# Substitutions in a nanobody designed against a DUF1659 protein

Target, a DUF1659 domain-containing protein from Bacillota (possibly one domain of it): MALSSTTIATDLVLVMDNGVGASGQVLTKARKYGAVKTTAVNNDIYAVAQIISGLQDQSLVAVQRKDTVEIENF

Starting nanobody (VHH): QVQLQESGGGLVQAGGSLRLSCAASGSTSGISIMGWYRQAPGKLRELVAAIDSDGGTSYADSVKGRFTISRDNAKNTVYLQMNSLKAEDTAVYYCNALTEERGLYDLYWGQGTQVTVSS

Predicted structure:
């Protein structure tokens, strides 16, 4: 009995600067932008994020990838 | 599949100019954005310029006013006009293409072309 996992989706999330809150705290906003191939490497994920944020004139704070993983028993 | 081929790199004196070209072939209908990255030895690859299908452009602060990206959609070709070159512009320049279909992005890279700026 062996469990295996397969990444079935990878979502691109851009974390943008969202100004300063009422008490002076730095605010951010996470925005799901779309999907990338599940085989995308992190360097390419980051490159996609840079291109999108640059063309939208937005300050990129962080890049996240959300992997949806399916676990199966073989 | 998208294949990208850069050309136009070489050796140039500081203050000089070069024009890079990148021709896309293969399944090019999904290309929404094309652009240029560069990588100097020992450094991370950095975004230099990008252009979308509507002609919108973005530039790194270090190249604004000196570099101009342009696109010939009929030829699936992007250009980078590099003026007032500096030694710190020395790098391998990579073309890229971002394809998009219904929110699914895929990124393709060229093999790179060397730009060397001598003082």
């Amino acid at each position: 009995m062996a469990l295996s996992s397969t990444t079935i989706a990878t979502d691109l999330v851009l974390v943008m600067d969202n100004g300063v809150g009422a008490s002076g705290q730095v605010l951010t906003k996470a925005r799901k932008y779309g999907a990338v191939k599940t085989t995308a490497v992190n360097n390419d994920i980051y490159a996609v994020a840079q291109i999108i944020s640059g063309l939208q004139d937005q300050s990129l704070v962080a890049v996240q990838r959300k992997d949806t993983v399916e676990i199966e028993n073989f | 599949q998208v294949q990208l081929q850069e050309s136009g790199g070489g050796l140039v004196q500081a203050g000089g100019s070069l024009r890079l070209s990148c021709a896309a072939s293969g399944s090019t209908s999904g290309i929404s954005i094309m652009g240029w990255y560069r990588q100097a030895p020992g450094k991370l690859r950095e975004l230099v310029a990008a252009i979308d299908s509507d002609g919108g452009t973005s530039y790194a602060d270090s190249v604004k006013g000196r570099f101009t990206i342009s696109r010939d959609n009929a030829k699936n070709t992007v250009y980078l006009q590099m003026n007032s070159l500096k030694a710190e512009d020395t790098a391998v320049y990579y073309c890229n293409a971002l394809t998009e279909e219904r929110g699914l992005y895929d990124l393709y890279w060229g093999q790179g072309t060397q730009v060397t700026v001598s003082s």

The site comprised a helical stretch of the target, from N43 to L55, and a neighboring strand and loop, from Y33 to K37. The binder's framework, CDR1 and CDR2 faced the helix, while its CDR3 reached both parts. Residues were numbered sequentially along each chain, not by an antibody scheme.

All structures and changes in binding came from computation, not from experiment. Each mutant was made from, and compared with, the best design up to that point, called the reference.

## L104S

The CDR3 substitution L104S lowered predicted affinity sharply. Leucine had rested against target A35 and V36, and the serine mutant could not be placed reliably on the target. A small polar side chain probably left this nonpolar patch poorly covered.

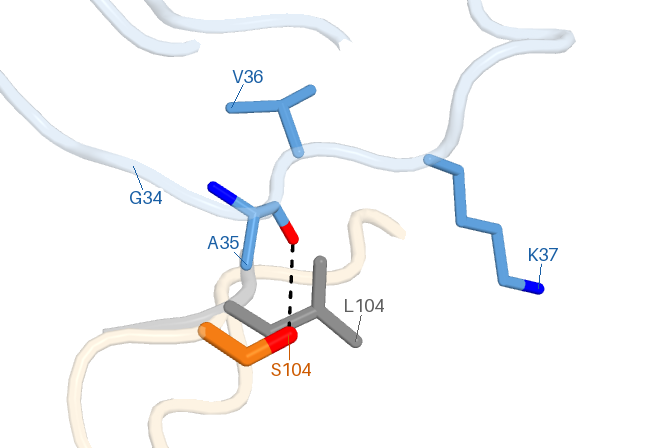
Binder substitution L104S near target G34, A35, V36 and K37, with the old side chain in gray, the new one in orange and target residues in blue. In every panel, a dashed line is a polar contact in that particular model; the description keeps to bonds found in a majority of the models.

## D106E

Predicted affinity was higher with D106E, also in CDR3, and this mutant became the reference. Both acids lay against target K37 and formed a salt bridge with it. Glutamate reaches one methylene farther, but the unchanged contacts did not explain the gain.

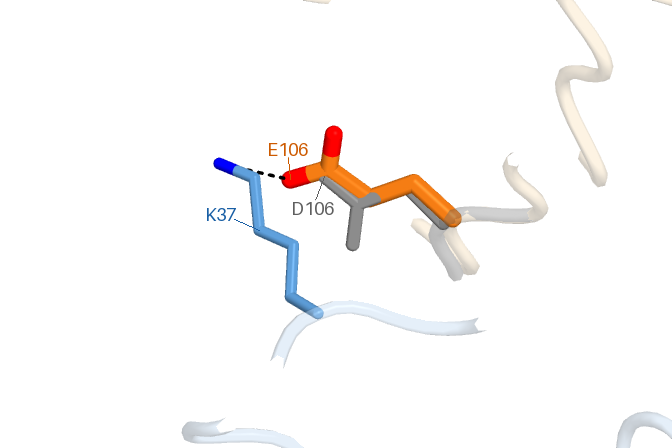
Binder substitution D106E beside target K37.

## G56R, S58R and Y105F

Combining G56R and S58R in CDR2 with Y105F in CDR3 gave much lower predicted affinity and no dependable pose. In the reference, binder G56 grazed target L55, while S58 contacted G54 and L55 and hydrogen-bonded to the G54 backbone. Binder Y105 lay against target Y33 and I52. Long, charged arginines may have suited the uncharged end of the helix poorly, although this mutant alone could not separate the substitutions.

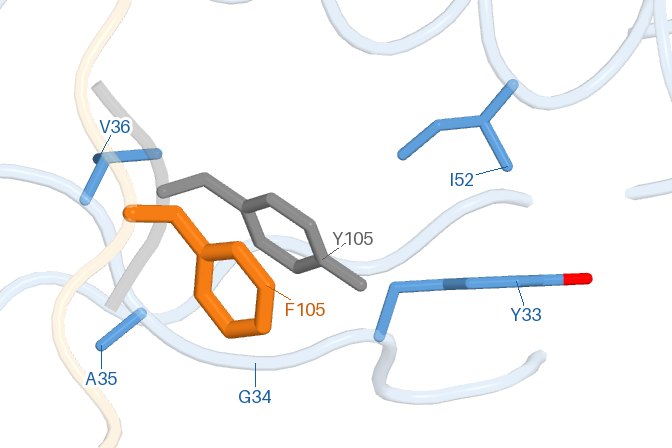
Binder substitution Y105F, laid onto the reference pose, near target Y33, A35 and I52.

## T57P, S58K and Y105D

Predicted affinity also fell steeply with T57P, S58K and Y105D, and the binder's position became uncertain. Binder T57 had only brushed target L55, but proline could have distorted CDR2. Lysine removed the S58 hydroxyl, and aspartate put a charge where the Y105 ring had met target Y33 and I52. Any of these could have contributed.

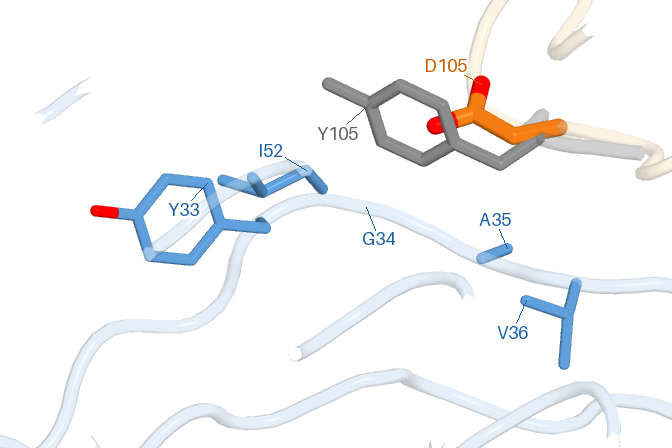
Binder substitution Y105D, laid onto the reference pose, near target Y33, A35 and I52.

## Y105F

Y105F alone left predicted affinity about the same and was not kept. Phenylalanine retained the contacts with target Y33 and I52 and the backbone hydrogen bond with A35, and it also touched G34. The tyrosine hydroxyl thus appeared dispensable, which pointed to one or both arginines as the cause of the loss with G56R, S58R and Y105F.

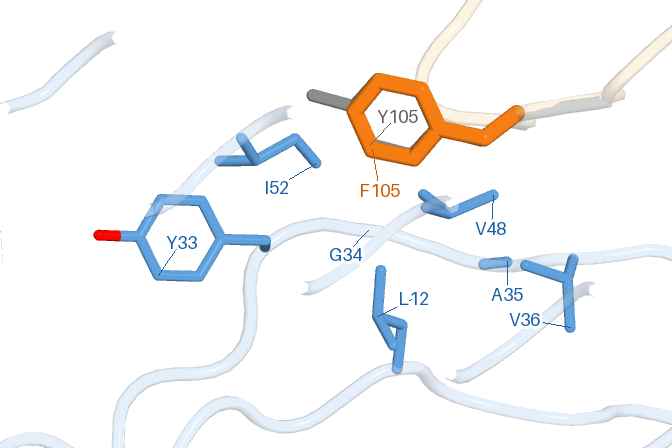
Binder substitution Y105F among target Y33, G34, A35, V48 and I52.

## S58F and L107P

The pairing of S58F in CDR2 with L107P in CDR3 raised predicted affinity and became the reference. Binder F58 gave up serine's hydrogen bond to target G54 but still lay against G54 and L55. Binder P107 kept leucine's contacts with target D44 and V48.

Elsewhere, binder R45 gained a salt bridge with target D44 and a hydrogen bond to the N43 backbone, and binder A50 reached target I51. Binder Y37 lost its hydrogen bond to target Q50. A flat ring may have covered the helix well at G54, which has no side chain, and proline may have stiffened CDR3, but neither substitution was tested alone.

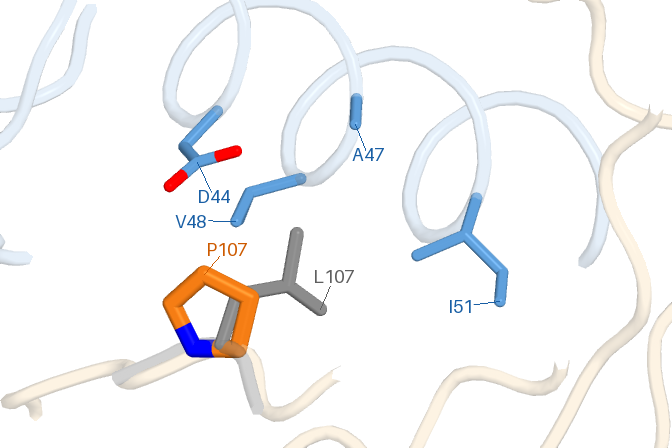
Binder substitution L107P near target D44, A47, V48 and I51.

## L104E

With L104E, predicted affinity was lower. Glutamate preserved leucine's contacts with target A35 and V36 and extended to K37, hydrogen-bonding to its backbone, while binder Y37 lost contact with target I51. The new bond evidently did not compensate. Together with L104S, this suggested a preference for a sizable nonpolar side chain, which glutamate's methylenes could only partly supply.

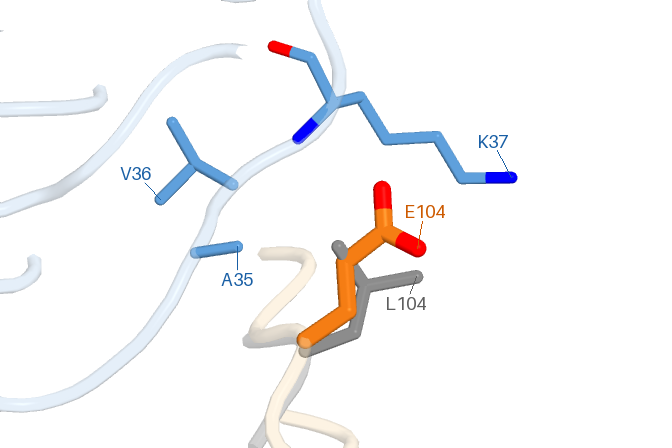
Binder substitution L104E beside target A35, V36 and K37.

## G103Q and L104F

The adjacent CDR3 substitutions G103Q and L104F made little difference to predicted affinity, and the reference stood. Binder Q103 formed the same hydrogen bond with target A35 as glycine had, a backbone-to-backbone bond that requires no particular side chain. Binder F104 covered target A35 and V36 and also touched K37. Its tolerance in this pair was consistent with a nonpolar preference at position 104.

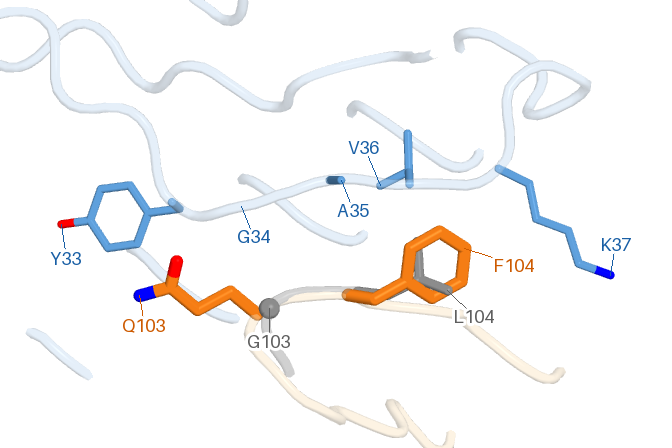
Binder substitutions G103Q and L104F near target Y33, G34, A35, V36 and K37.

## Y105F with F58 and P107 in place

Repeated on the newer reference, Y105F again left predicted affinity essentially unchanged and was not adopted. The ring exchanged its contact with target Y33 for one with G34, while those with V48 and I52 persisted, as did the backbone bond with A35. Either aromatic residue seemed able to occupy this space between strand and helix.

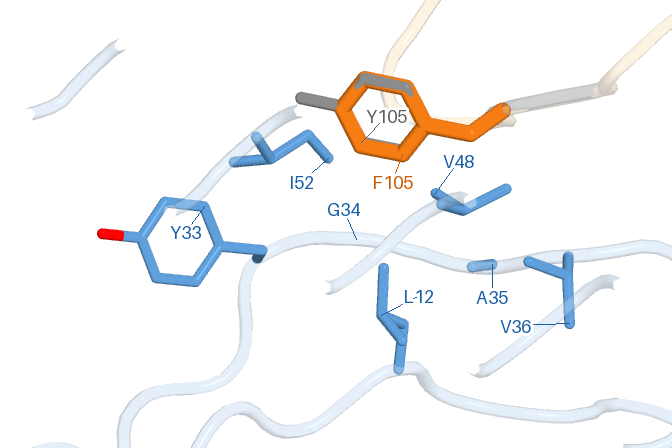
Binder substitution Y105F near target Y33, G34, V48 and I52.

## F58V

A large drop in predicted affinity followed F58V. Phenylalanine had covered target G54 and L55, whereas the valine mutant had no well-defined pose. Smaller size alone was an unlikely explanation, since serine had been tolerated here. Valine may have failed to provide either the ring's broad surface or serine's hydrogen bond.

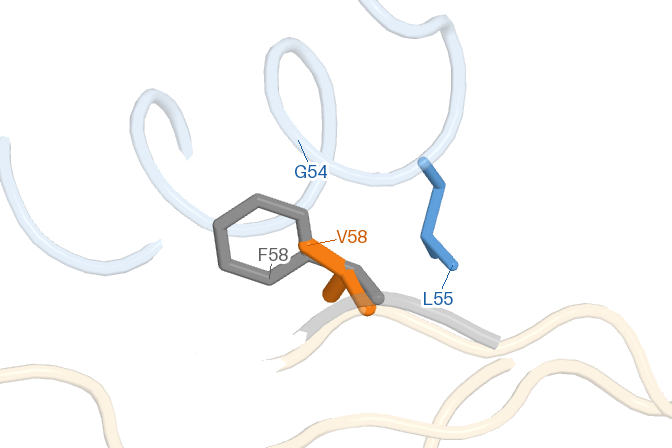
Binder substitution F58V near target G54 and L55.

## D52W

In CDR2, D52W made predicted affinity much lower. Aspartate had been at the edge of the interface, just within reach of target L55. The mutant was modelled in a different pose, with tryptophan against target K37, A40 and D44 and hydrogen-bonded to D44. These contacts therefore belonged to another, less favorable arrangement, possibly because the bulky indole did not fit the original one.

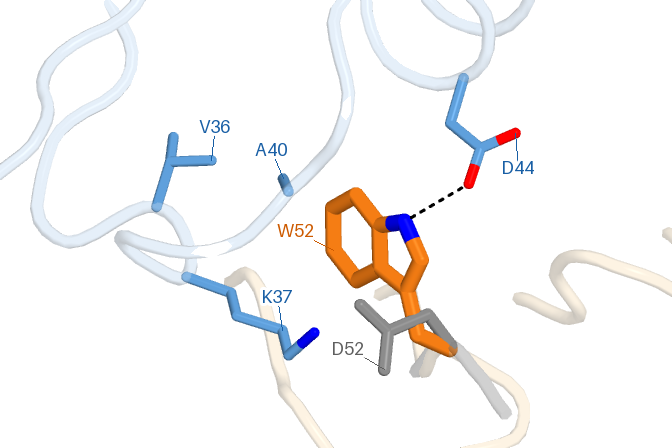
Binder substitution D52W near target V36, K37, A40 and D44, with the old binder laid onto the new pose.

## G30L, I33M and Y105F

Predicted affinity rose when G30L and I33M in CDR1 were combined with Y105F, and all three were carried forward. Binder position 30 made no consistent target contact before or after. Binder M33 kept isoleucine's contacts with target I51 and L55 and added I52. Binder F105 lost the contact with target Y33 but retained V48, I52 and the backbone bond with A35. In addition, binder D52 settled against target L55, and binder Y37 lost contact with target I51.

Because Y105F alone had been neutral on the same reference, the gain probably involved CDR1. Flexible, unbranched methionine may have reached farther across the hydrophobic helix face, though an indirect effect of G30L could not be excluded.

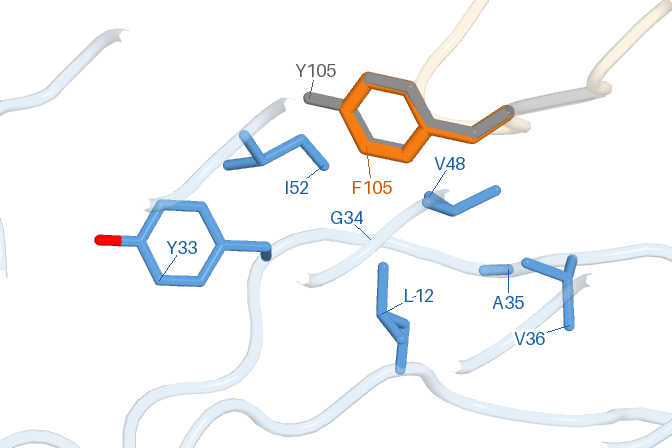
Binder substitution Y105F near target Y33, A35, V48 and I52.

## T57L

T57L had no appreciable effect on predicted affinity and was not retained. Like threonine, leucine at this CDR2 position only skimmed target L55. The added hydrophobic surface apparently lay too far toward the periphery to be buried.

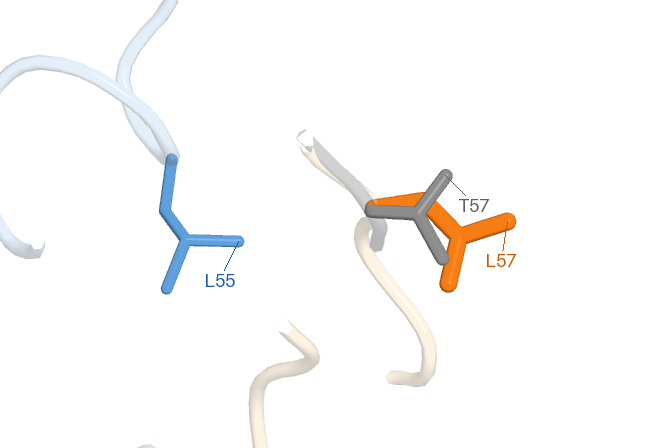
Binder substitution T57L near target L55.

## T57L and E106D

Predicted affinity stayed level when T57L was paired with E106D, so the reference was unchanged. Binder L57 remained marginal to target L55, and the restored D106 kept glutamate's contact and salt bridge with target K37. Shortening the acid carried no evident cost in this pair.

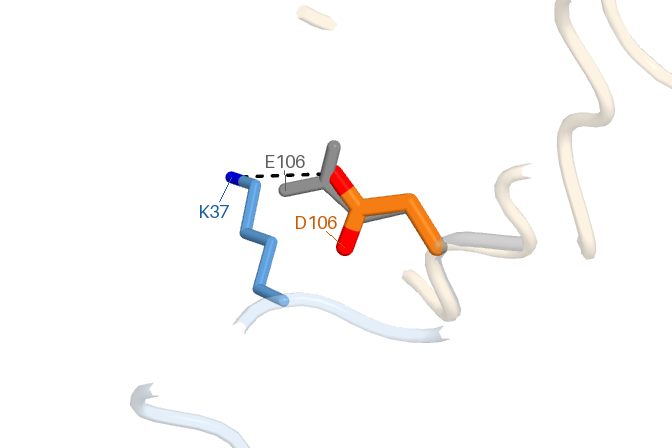
Binder substitution E106D beside target K37.

## G35L and F58L

G35L in CDR1 and F58L in CDR2 together reduced predicted affinity greatly, and no convincing pose emerged. Binder G35 had been only loosely in contact with target I51, and a leucine there may have crowded the helix or neighboring binder residues. F58L removed the ring from target G54 and L55, as F58V had done. The two effects could not be distinguished.

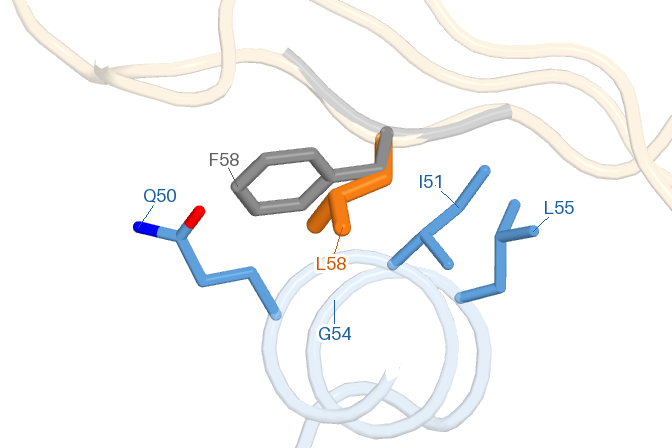
Binder substitution F58L, laid onto the reference pose, near target Q50, I51, G54 and L55.

## E106D

On its own, E106D gave predicted affinity similar to that of the reference, which kept E106. Aspartate again lay against target K37 and preserved the salt bridge. The advantage of glutamate in the starting design thus seemed to depend on the surrounding sequence, for reasons the contacts did not reveal.

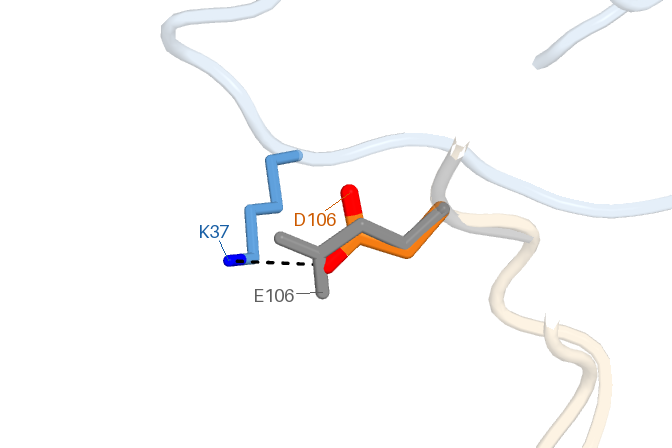
Binder substitution E106D next to target K37.

## D52W and G103Y

The mutant carrying D52W and G103Y had far lower predicted affinity and could not be positioned with confidence. Binder D52 had by then been in contact with target L55, and binder G103 had shared a backbone hydrogen bond with target A35. D52W had already been damaging on an earlier reference and may have been sufficient here. The effect of tyrosine at position 103 remained unresolved.

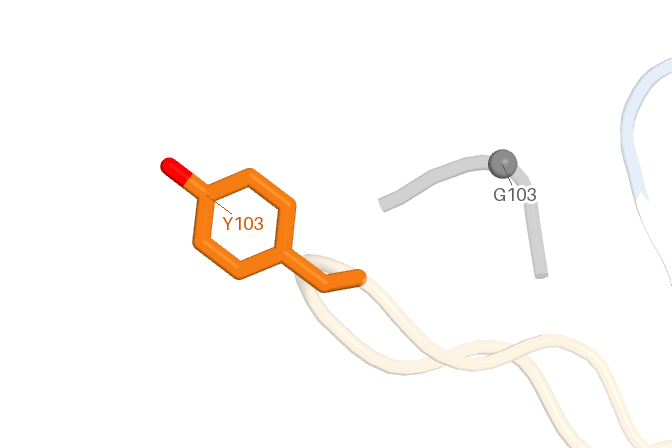
Binder substitution G103Y, laid onto the reference pose, with no target residue close enough to be drawn.

## D52I, N96F and L104D

With D52I, N96F and L104D, predicted affinity was much lower and the pose was indeterminate. Isoleucine replaced the binder's acid beside target L55, and phenylalanine added bulk in CDR3 where N96 had grazed target I51. Aspartate replaced the leucine over target A35 and V36. The losses with L104S and L104E made L104D a plausible cause, but the other substitutions may have contributed.

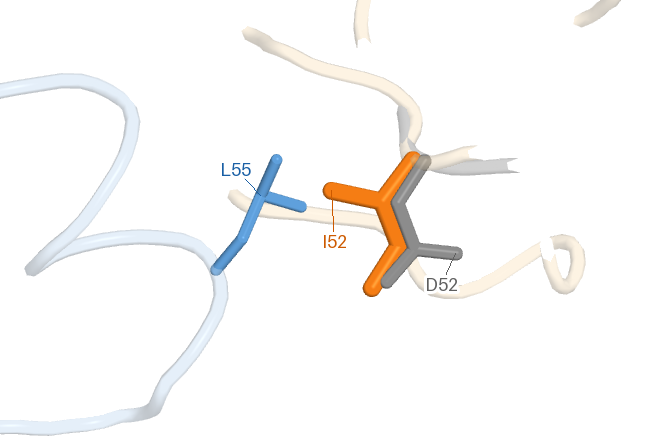
Binder substitution D52I, laid onto the reference pose, near target L55.

## The final design

The best design carried G30L, I33M, S58F, Y105F, D106E and L107P. Its predicted affinity was far higher than that of the starting nanobody, and its interface was modelled with moderate confidence.

Final sequence: QVQLQESGGGLVQAGGSLRLSCAASGSTSLISMMGWYRQAPGKLRELVAAIDSDGGTFYADSVKGRFTISRDNAKNTVYLQMNSLKAEDTAVYYCNALTEERGLFEPYWGQGTQVTVSS

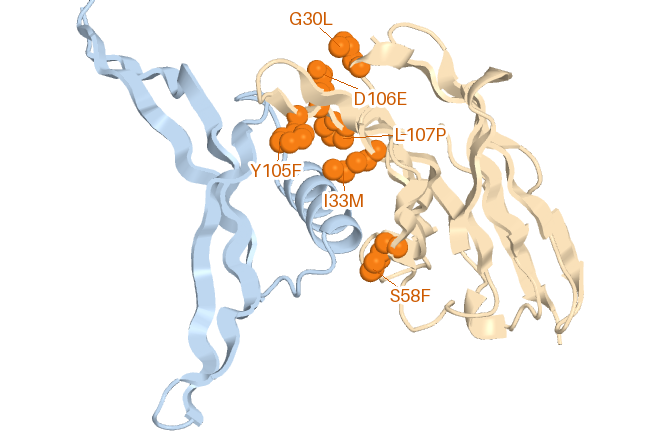
The whole final complex, with the target in pale blue, the binder in pale orange and side chains that differ from the start as orange spheres.

## What the predictions favored

The predictions favored largely nonpolar coverage of the target helix at V48, I51, I52 and L55, supplied by binder M33, L47, A50, F58, L98, F105 and P107. Of these, M33, F58 and P107 arrived in beneficial combinations, so their individual contributions were uncertain. Position 105 accepted either aromatic ring tested.

Along the target strand, the favored designs kept backbone hydrogen bonds from binder positions 103 and 105 to target A35, with a sizable hydrophobic residue at binder position 104 over target A35 and V36. They also placed an acid at binder position 106 opposite target K37, with either length serving in the final background. In the binder framework, R45 and W109 engaged target D44, and Y37 bonded to the backbone of target A47, although these binder positions were never varied.

The clearest substitutions to avoid were serine or glutamate at binder position 104, valine at 58 and tryptophan at 52. Basic residues at 56 or 58, proline at 57, aspartate at 104 or 105, leucine at 35 or 58 and phenylalanine at 96 were suspect only as parts of unfavorable combinations. Overall, the predictions favored close-fitting nonpolar side chains on the helix and strand, with charged groups placed opposite target K37 and D44.